# Swaps in a nanobody against blue-light-activated histidine kinase 1

The starting nanobody sat with its CDR2 alongside the N-terminal strand of its target, a sequence from blue-light-activated histidine kinase 1 of Pseudomonadota. Every structure and binding effect here was computed, not measured.

Target: MVTSLTDDQLRSLLETEEQDMSVVFSDPNVPDNPMIFVSDEFERQTGYTSAEAVGRNCRFLQGPETNPFAIEAIRQGLKAQTRFTIDVLNYRKDGMPFMNRLRIRPIIDGDGRLIFFAGAQNPV

Starting nanobody: DVQLQASGGGSVQAGGSLRLSCVASQNIFDFYAVGWYRQVPGSQRERVALIIGELILYAGSVEGRFTISRDNAKNSIYLQMNNLKPEDSAVYYCRAAGFGDYWGQGTQVTVSS

The two are predicted to dock like this:
């Protein structure tokens, strides 16, 4: 079955505290868990447009000094399908690094199925 | 390297229809994201329709009027555009993303009042 969604339908999945934050949604049911939505604040904070980001895994924000233990912790948190927070070094499009306090949560449908992950990003 | 060739653009009056086609030089089922973007001068490219796995994303402004499809056997992606409006005028680019991220050259769509 093919599901069609608009950006407004995706925005309805944002929690109240996420409305003005840098947020991405990714789809773990697609190979490599690509981003399917990024907020306006994501574009401002990272320098990447939605066109550049949607369809790609958000690891492209990582770089040479990103801590491999943080990367592994993200992988394990995604596998566990729990809410978690971790600091991960990301890089803007212009190459400037920033420490990203990343909060990840699963988005579950009414049947209990994992449909997306949401990642809220706060530079620290 | 993957090449994408977009075609089917042109001029139509408001209310008209066009069908865009994009042919890839390699199998498009190897890409987990394929679709169409558009750009007007002075603006960034915006997503029009994108197939990601079993999910289709449409821009809200085209929902119900545009339909994306793919034909893996023909290595082709299509965009059926109905009930066209002047604000749909743009250069339309096809995209395929997987290991790499590839864009077509674009095809101009012009909708007159």
């Amino acid at each position: 079955m093919v599901t069609s969604l608009t950006d407004d339908q995706l925005r309805s999945l944002l929690e109240t505290e996420e409305q003005d934050m840098s947020v991405v949604f990714s789809d773990p049911n697609v190979p490599d868990n690509p981003m399917i939505f990024v907020s306006d604040e994501f574009e401002r904070q990272t320098g990447y447009t939605s066109a550049e980001a949607v369809g790609r895994n958000c690891r492209f924000l990582q770089g040479p000094e990103t801590n491999p233990f943080a990367i592994e912790a993200i992988r394990q948190g995604l596998k566990a399908q729990t809410r978690f927070t971790i600091d991960v070094l990301n890089y803007r499009k212009d190459g400037m690094p920033f420490m990203n306090r990343l909060r990840i949560r699963p988005i579950i449908d009414g049947d209990g199925r994992l449909i997306f992950f949401a990642g809220a990003q706060n530079p620290v | 390297d993957v090449q994408l060739q977009a075609s089917g653009g042109g001029s139509v009056q408001a209310g008209g229809s066009l069908r865009l086609s994009c042919v890839a030089s390699q199998n498009i089922f190897d890409f987990y994201a394929v679709g169409w973007y558009r750009q007007v001068p002075g603006s960034q490219r915006e997503r029009v329709a994108l197939i990601i796995g079993e999910l289709i994303l449409y821009a809200g402004s085209v929902e119900g009027r545009f339909t994306i499809s793919r034909d893996n056997a023909k290595n082709s992606i299509y965009l059926q555009m109905n009930n066209l409006k002047p604000e749909d005028s743009a250069v339309y680019y096809c995209r395929a993303a997987g290991f790499g991220d590839y864009w077509g050259q674009g095809t101009q769509v012009t909708v007159s009042s």

Numbering is sequential along each chain, not an antibody scheme. Binder Glu54, Ile56 and Tyr58 formed backbone hydrogen bonds with the target strand at Thr3 and Leu5, while binder Leu55 nestled among target Thr3, Leu5, Ile36 and Phe116. Around that core, binder Tyr32 lay on the target's Val30 loop, framework Arg47 formed a salt bridge with target Asp7, and CDR3's Arg95 bonded to the backbone of target Val54. Each variant was built on the incumbent, the best design so far.

## Leucine 57 to alanine, alanine 97 to isoleucine

Predicted affinity fell sharply, and the variant could not be placed reliably. Binder Leu57 had rested on target Ile36, and Ala97 had grazed target Gly55. Lost packing or new crowding could have been responsible.

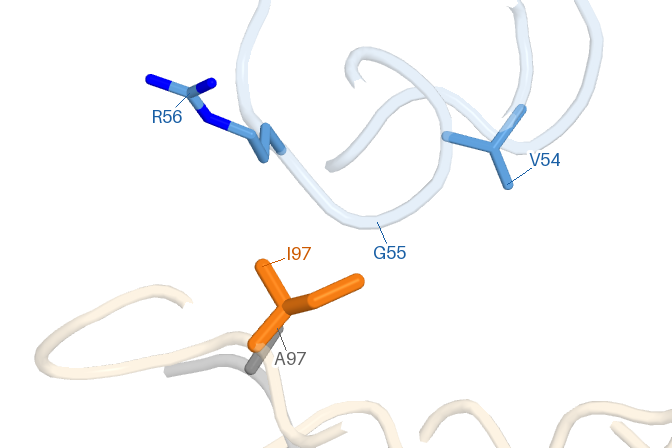
Alanine 97 to isoleucine, overlaid on the earlier pose near target Val54, Gly55 and Arg56, with the old side chain gray, the new orange and the target blue. Dashes in these pictures mark polar contacts in a single prediction; the discussion ignores those that don't recur across predictions.

## Glutamate 54 to histidine, leucine 57 to valine

The calculation favored this pair, which became the incumbent. His54 kept the backbone bond to target Thr3, while Val57 packed against target Leu10 instead of Ile36. Binder Arg47 and Tyr58 gained hydrogen bonds to the backbones of target Ile36 and Asp7, respectively. Valine suits strands and may have helped extend the pairing, but neither swap was tested alone.

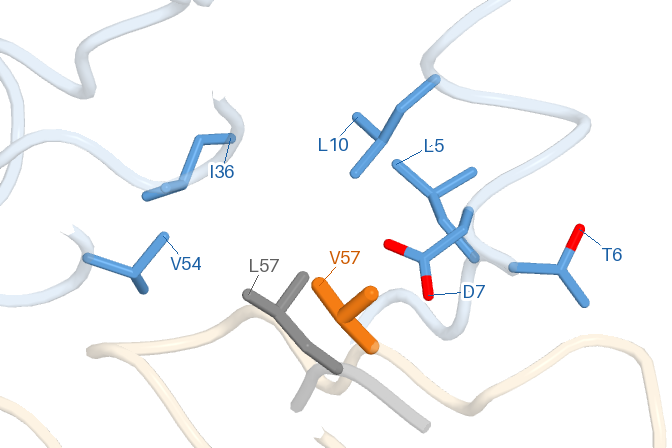
Leucine 57 to valine near target Leu5, Leu10 and Ile36.

## Histidine 54 to tyrosine, tyrosine 58 to asparagine

These swaps were predicted to weaken binding and were dropped. Both positions kept their backbone bonds, and Asn58 even added a hydrogen bond to target Ser4, so the contacts did not explain the decline.

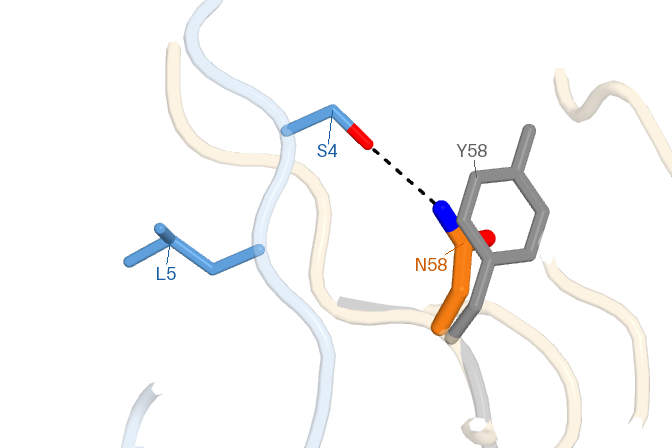
Tyrosine 58 to asparagine beside target Ser4 and Leu5.

## Leucine 55 to serine

The calculation strongly disfavored serine and gave no trustworthy pose. In the incumbent, Leu55 lay against target Thr3, Leu5 and Phe116. A short polar side chain probably could not cover that largely hydrophobic patch.

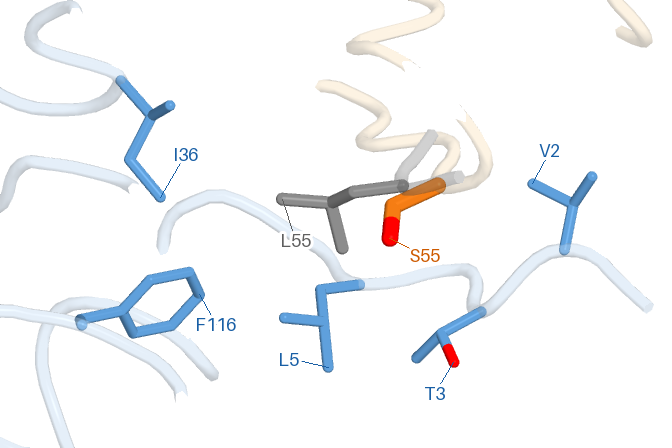
Leucine 55 to serine, overlaid on the earlier pose near target Leu5, Ile36 and Phe116.

## Glycine 98 to glutamate

Predicted affinity fell, so the incumbent stayed. Neither residue made a steady target contact from this CDR3 position. Elsewhere, binder Leu55 regained target Ile36 and binder Ile56 lost target Ser4, a trade that offered no clear explanation.

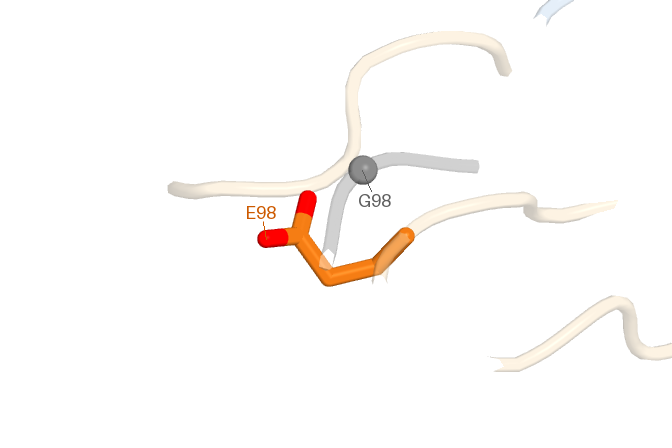
Glycine 98 to glutamate, with no target residue near enough to draw.

## Alanine 59 to isoleucine

This CDR2 swap was predicted to weaken binding greatly, leaving the pose uncertain. Ala59 had only brushed target Asp7. A bulky hydrocarbon may have fitted poorly beside that charged residue, which also engaged binder Arg47 and Tyr58.

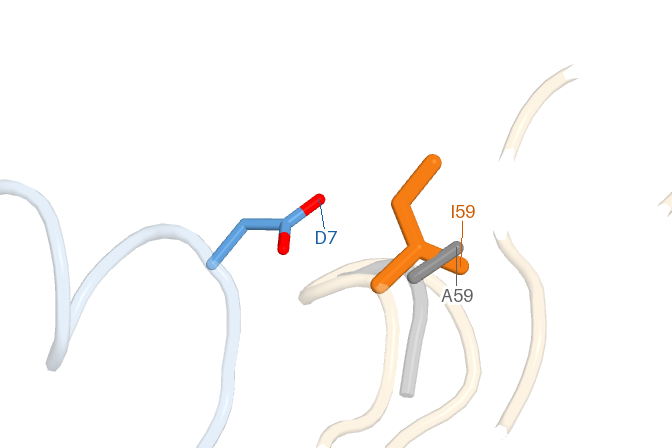
Alanine 59 to isoleucine beside target Asp7.

## Tyrosine 32 to phenylalanine, isoleucine 56 to proline

Predicted affinity fell steeply, and no dependable complex emerged. Tyr32 had covered target Val30 and Pro31, while Ile56 had paired with the backbones of target Thr3 and Leu5. Proline lacks the amide hydrogen used in strand pairing, making it the likelier cause, though it was not isolated.

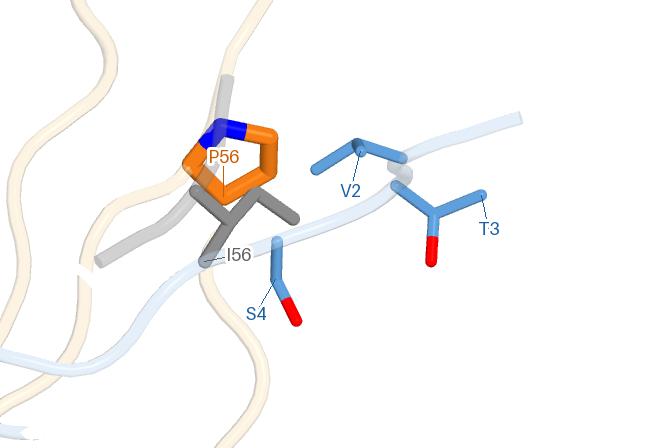
Isoleucine 56 to proline beside target Val2, Thr3 and Ser4.

## Tyrosine 32 to glutamine

Predicted affinity rose, and this CDR1 swap was carried forward. Gln32 still touched target Val30 but replaced packing on Pro31 with a hydrogen bond to its backbone. A flexible amide plausibly suited the loop's carbonyl better than a ring did. Binder Leu55 also regained target Ile36, while Ile56 lost target Ser4.

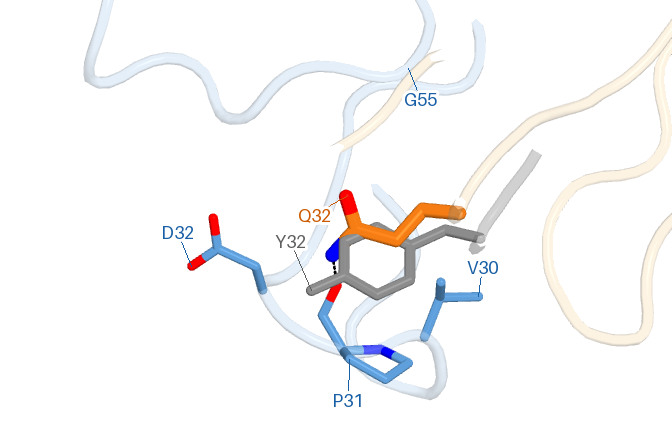
Tyrosine 32 to glutamine near target Val30, Pro31 and Asp32.

## Arginine 95 to tryptophan

Tryptophan was disfavored by the calculation. Arg95 had hydrogen-bonded to the backbones of target Ala51 and Val54; Trp95 leaned on both but bonded only to Ala51. Binder Asp101 also came close to target Glu52. Losing a bond and a positive charge as two acids approached may have outweighed the added packing.

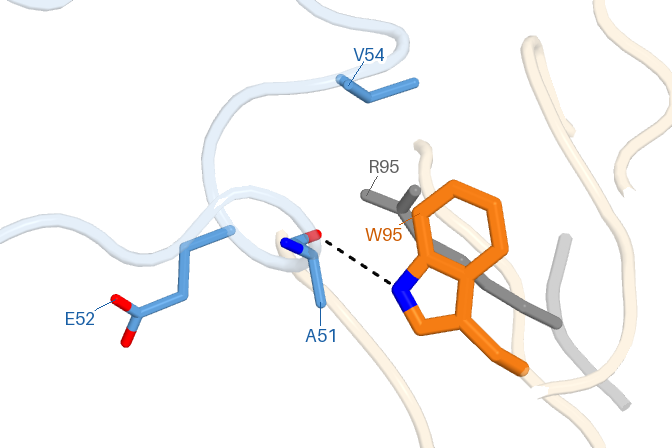
Arginine 95 to tryptophan near target Ala51, Glu52 and Val54.

## Leucine 50 to phenylalanine, isoleucine 56 to asparagine

Together these CDR2 swaps were predicted to weaken binding severely, with no reliable placement. Leu50 had skimmed target Val54, and Ile56 had packed against target Val2 within the paired strand. Phenylalanine may have crowded the interface, or asparagine may have unsettled the strand.

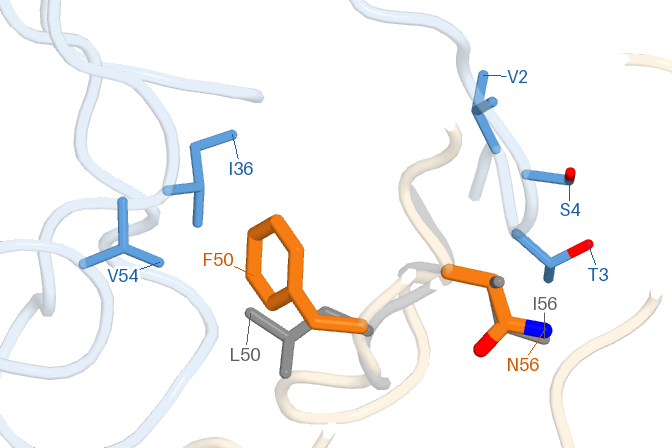
Isoleucine 56 to asparagine and leucine 50 to phenylalanine near target Val2, Ser4, Ile36 and Val54.

## Leucine 55 to valine

A large fall in predicted affinity followed, and the pose was unresolved. Leu55 had reached target Thr3, Leu5, Ile36 and Phe116. Valine is also hydrophobic but is shorter and branches earlier, suggesting that this patch required reach and shape as well.

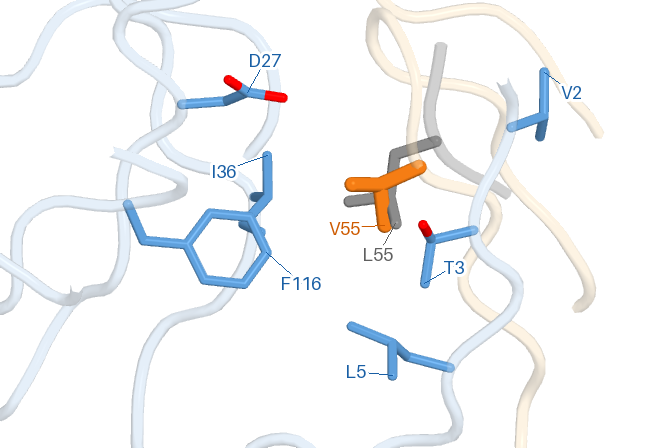
Leucine 55 to valine among target Thr3, Leu5, Ile36 and Phe116.

## Leucine 55 to proline, glycine 98 to tyrosine

This pair was heavily disfavored by the calculation and yielded no credible arrangement. It removed Leu55 from its hydrophobic patch and put a large ring where Gly98 had just reached target Gly55. The earlier swaps at position 55 pointed to the lost leucine, without excluding an effect of tyrosine.

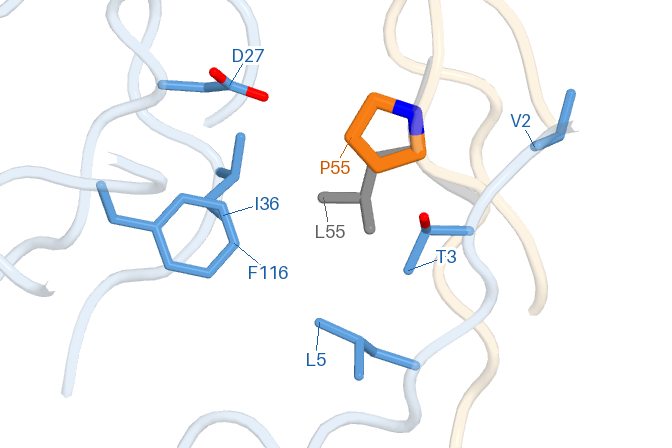
Leucine 55 to proline, overlaid on the earlier pose near target Leu5, Ile36 and Phe116.

## Glycine 98 to glutamate, phenylalanine 99 to proline

These swaps were predicted to strengthen binding, and both entered the incumbent. Glu98 settled against target Gly55, while position 99 had no steady contact before or after. Binder His54 gained target Asn29, although binder Gln44 and Ile52 lost target Thr49 and Val30, respectively.

Glutamate alone had been disfavored, so proline may have shaped CDR3 to position it. However, Gln32 had also arrived in between, leaving the credit uncertain.

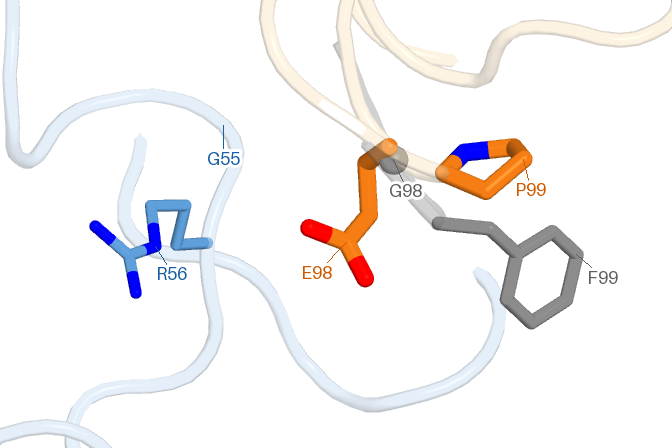
Glycine 98 to glutamate and phenylalanine 99 to proline near target Gly55 and Arg56.

## Leucine 50 to serine

Predicted affinity rose, and serine was kept. It gave up leucine's marginal contact with target Val54, yet binder Ile52, Leu55 and Ile56 gained packing against target Pro34, Val2 and Ser4, respectively. Meanwhile, His54 lost its backbone bond to target Thr3, and Ile56 lost target Val2. The smaller residue perhaps let CDR2 settle differently.

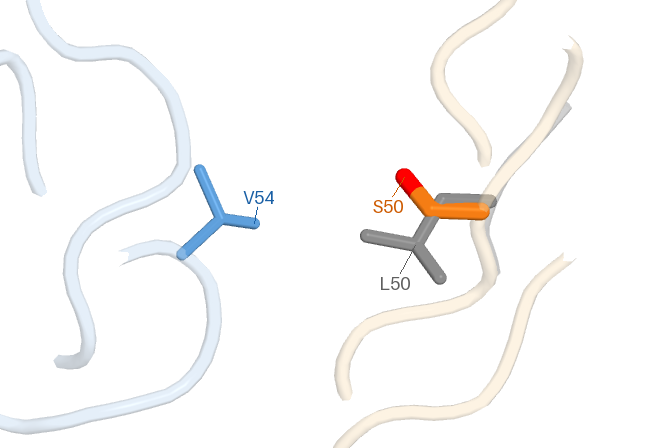
Leucine 50 to serine near target Val54.

## Alanine 59 to valine

Predicted affinity was essentially unchanged, so alanine stayed. Both residues only grazed target Asp7. Given the isoleucine result, the site seemed to tolerate a little extra bulk without rewarding it.

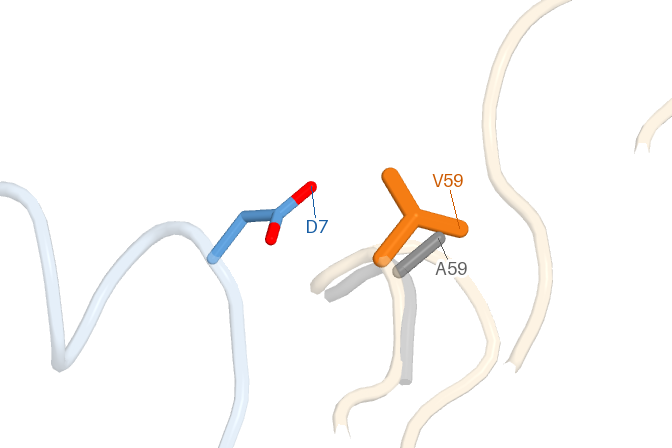
Alanine 59 to valine beside target Asp7.

## Leucine 55 to proline

On its own, proline was predicted to weaken binding drastically. It touched target Val30 in place of leucine's whole patch. Binder Gln32 lost its bond to target Pro31, and Arg47 lost its salt bridge, suggesting a wider disturbance that a new bond from binder Gly60 to target Asp7 could not offset.

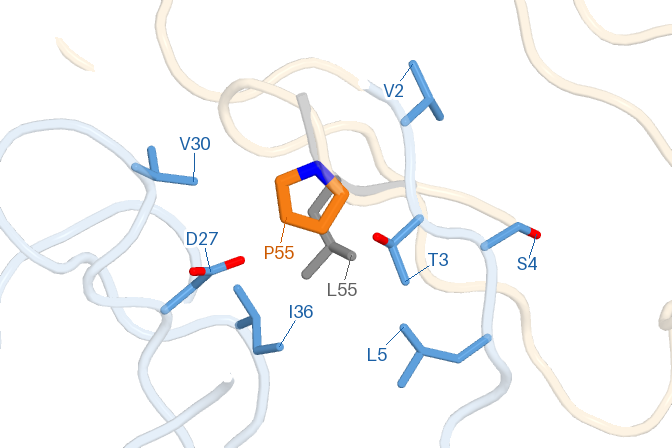
Leucine 55 to proline near target Val2, Leu5, Val30 and Ile36.

## Glutamine 32 to asparagine, histidine 54 to valine

The calculation disfavored this variant. Asn32, probably too short, lost target Val30 and the Pro31 hydrogen bond. Val54 restored the backbone bond to target Thr3 but gave up histidine's packing against target Met1 and Asn29, and binder Leu55 lost target Val2. Either swap could have contributed.

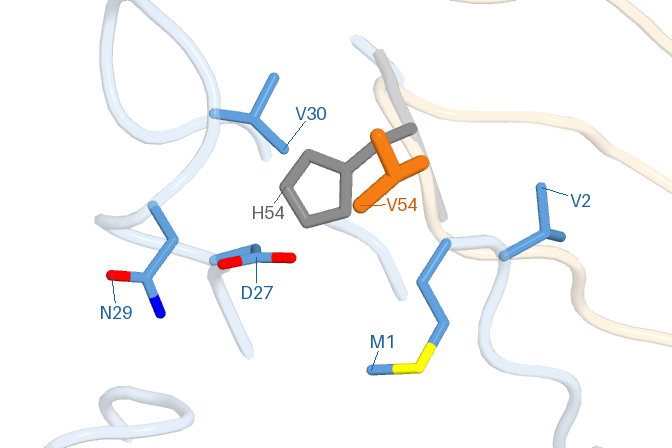
Histidine 54 to valine near target Met1, Val2 and Asn29.

## The resulting design and what the target wants

The best design carried Gln32, Ser50, His54, Val57, Glu98 and Pro99. Its predicted affinity was far above the start's, and its interface was confidently modelled.

Final nanobody: DVQLQASGGGSVQAGGSLRLSCVASQNIFDFQAVGWYRQVPGSQRERVASIIGHLIVYAGSVEGRFTISRDNAKNSIYLQMNNLKPEDSAVYYCRAAEPGDYWGQGTQVTVSS

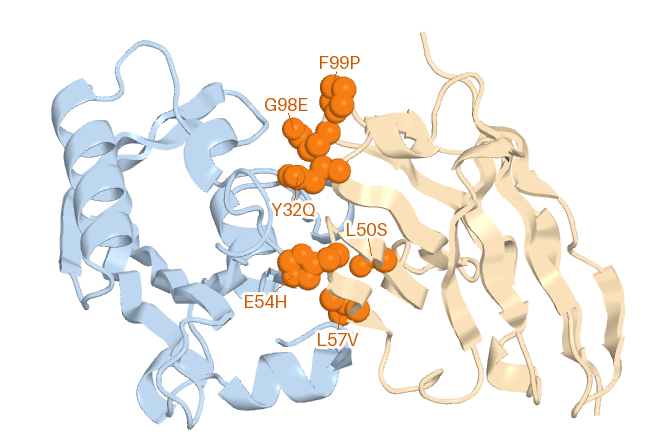
The final complex, with the target pale blue, the binder pale orange and side chains changed from the start as orange spheres.

The predictions favored a CDR2 that paired with the target's N-terminal strand through binder Ile56 and Tyr58, with Val57 against target Leu10. The clearest preference was for leucine at binder position 55, reaching target Leu5, Ile36 and Phe116.

Around that core, they favored long polar side chains: binder Gln32 and Arg95 donating hydrogen bonds to the target backbone. The final model also paired binder Arg47 with target Asp7 and binder Glu98 with target Arg56, though neither salt bridge was tested separately. Small residues suited binder positions 50 and 59.

The calculations argued against serine, valine or proline at 55, isoleucine at 59 and tryptophan at 95. Proline and asparagine at 56 also looked worth avoiding, although that evidence came only from paired swaps.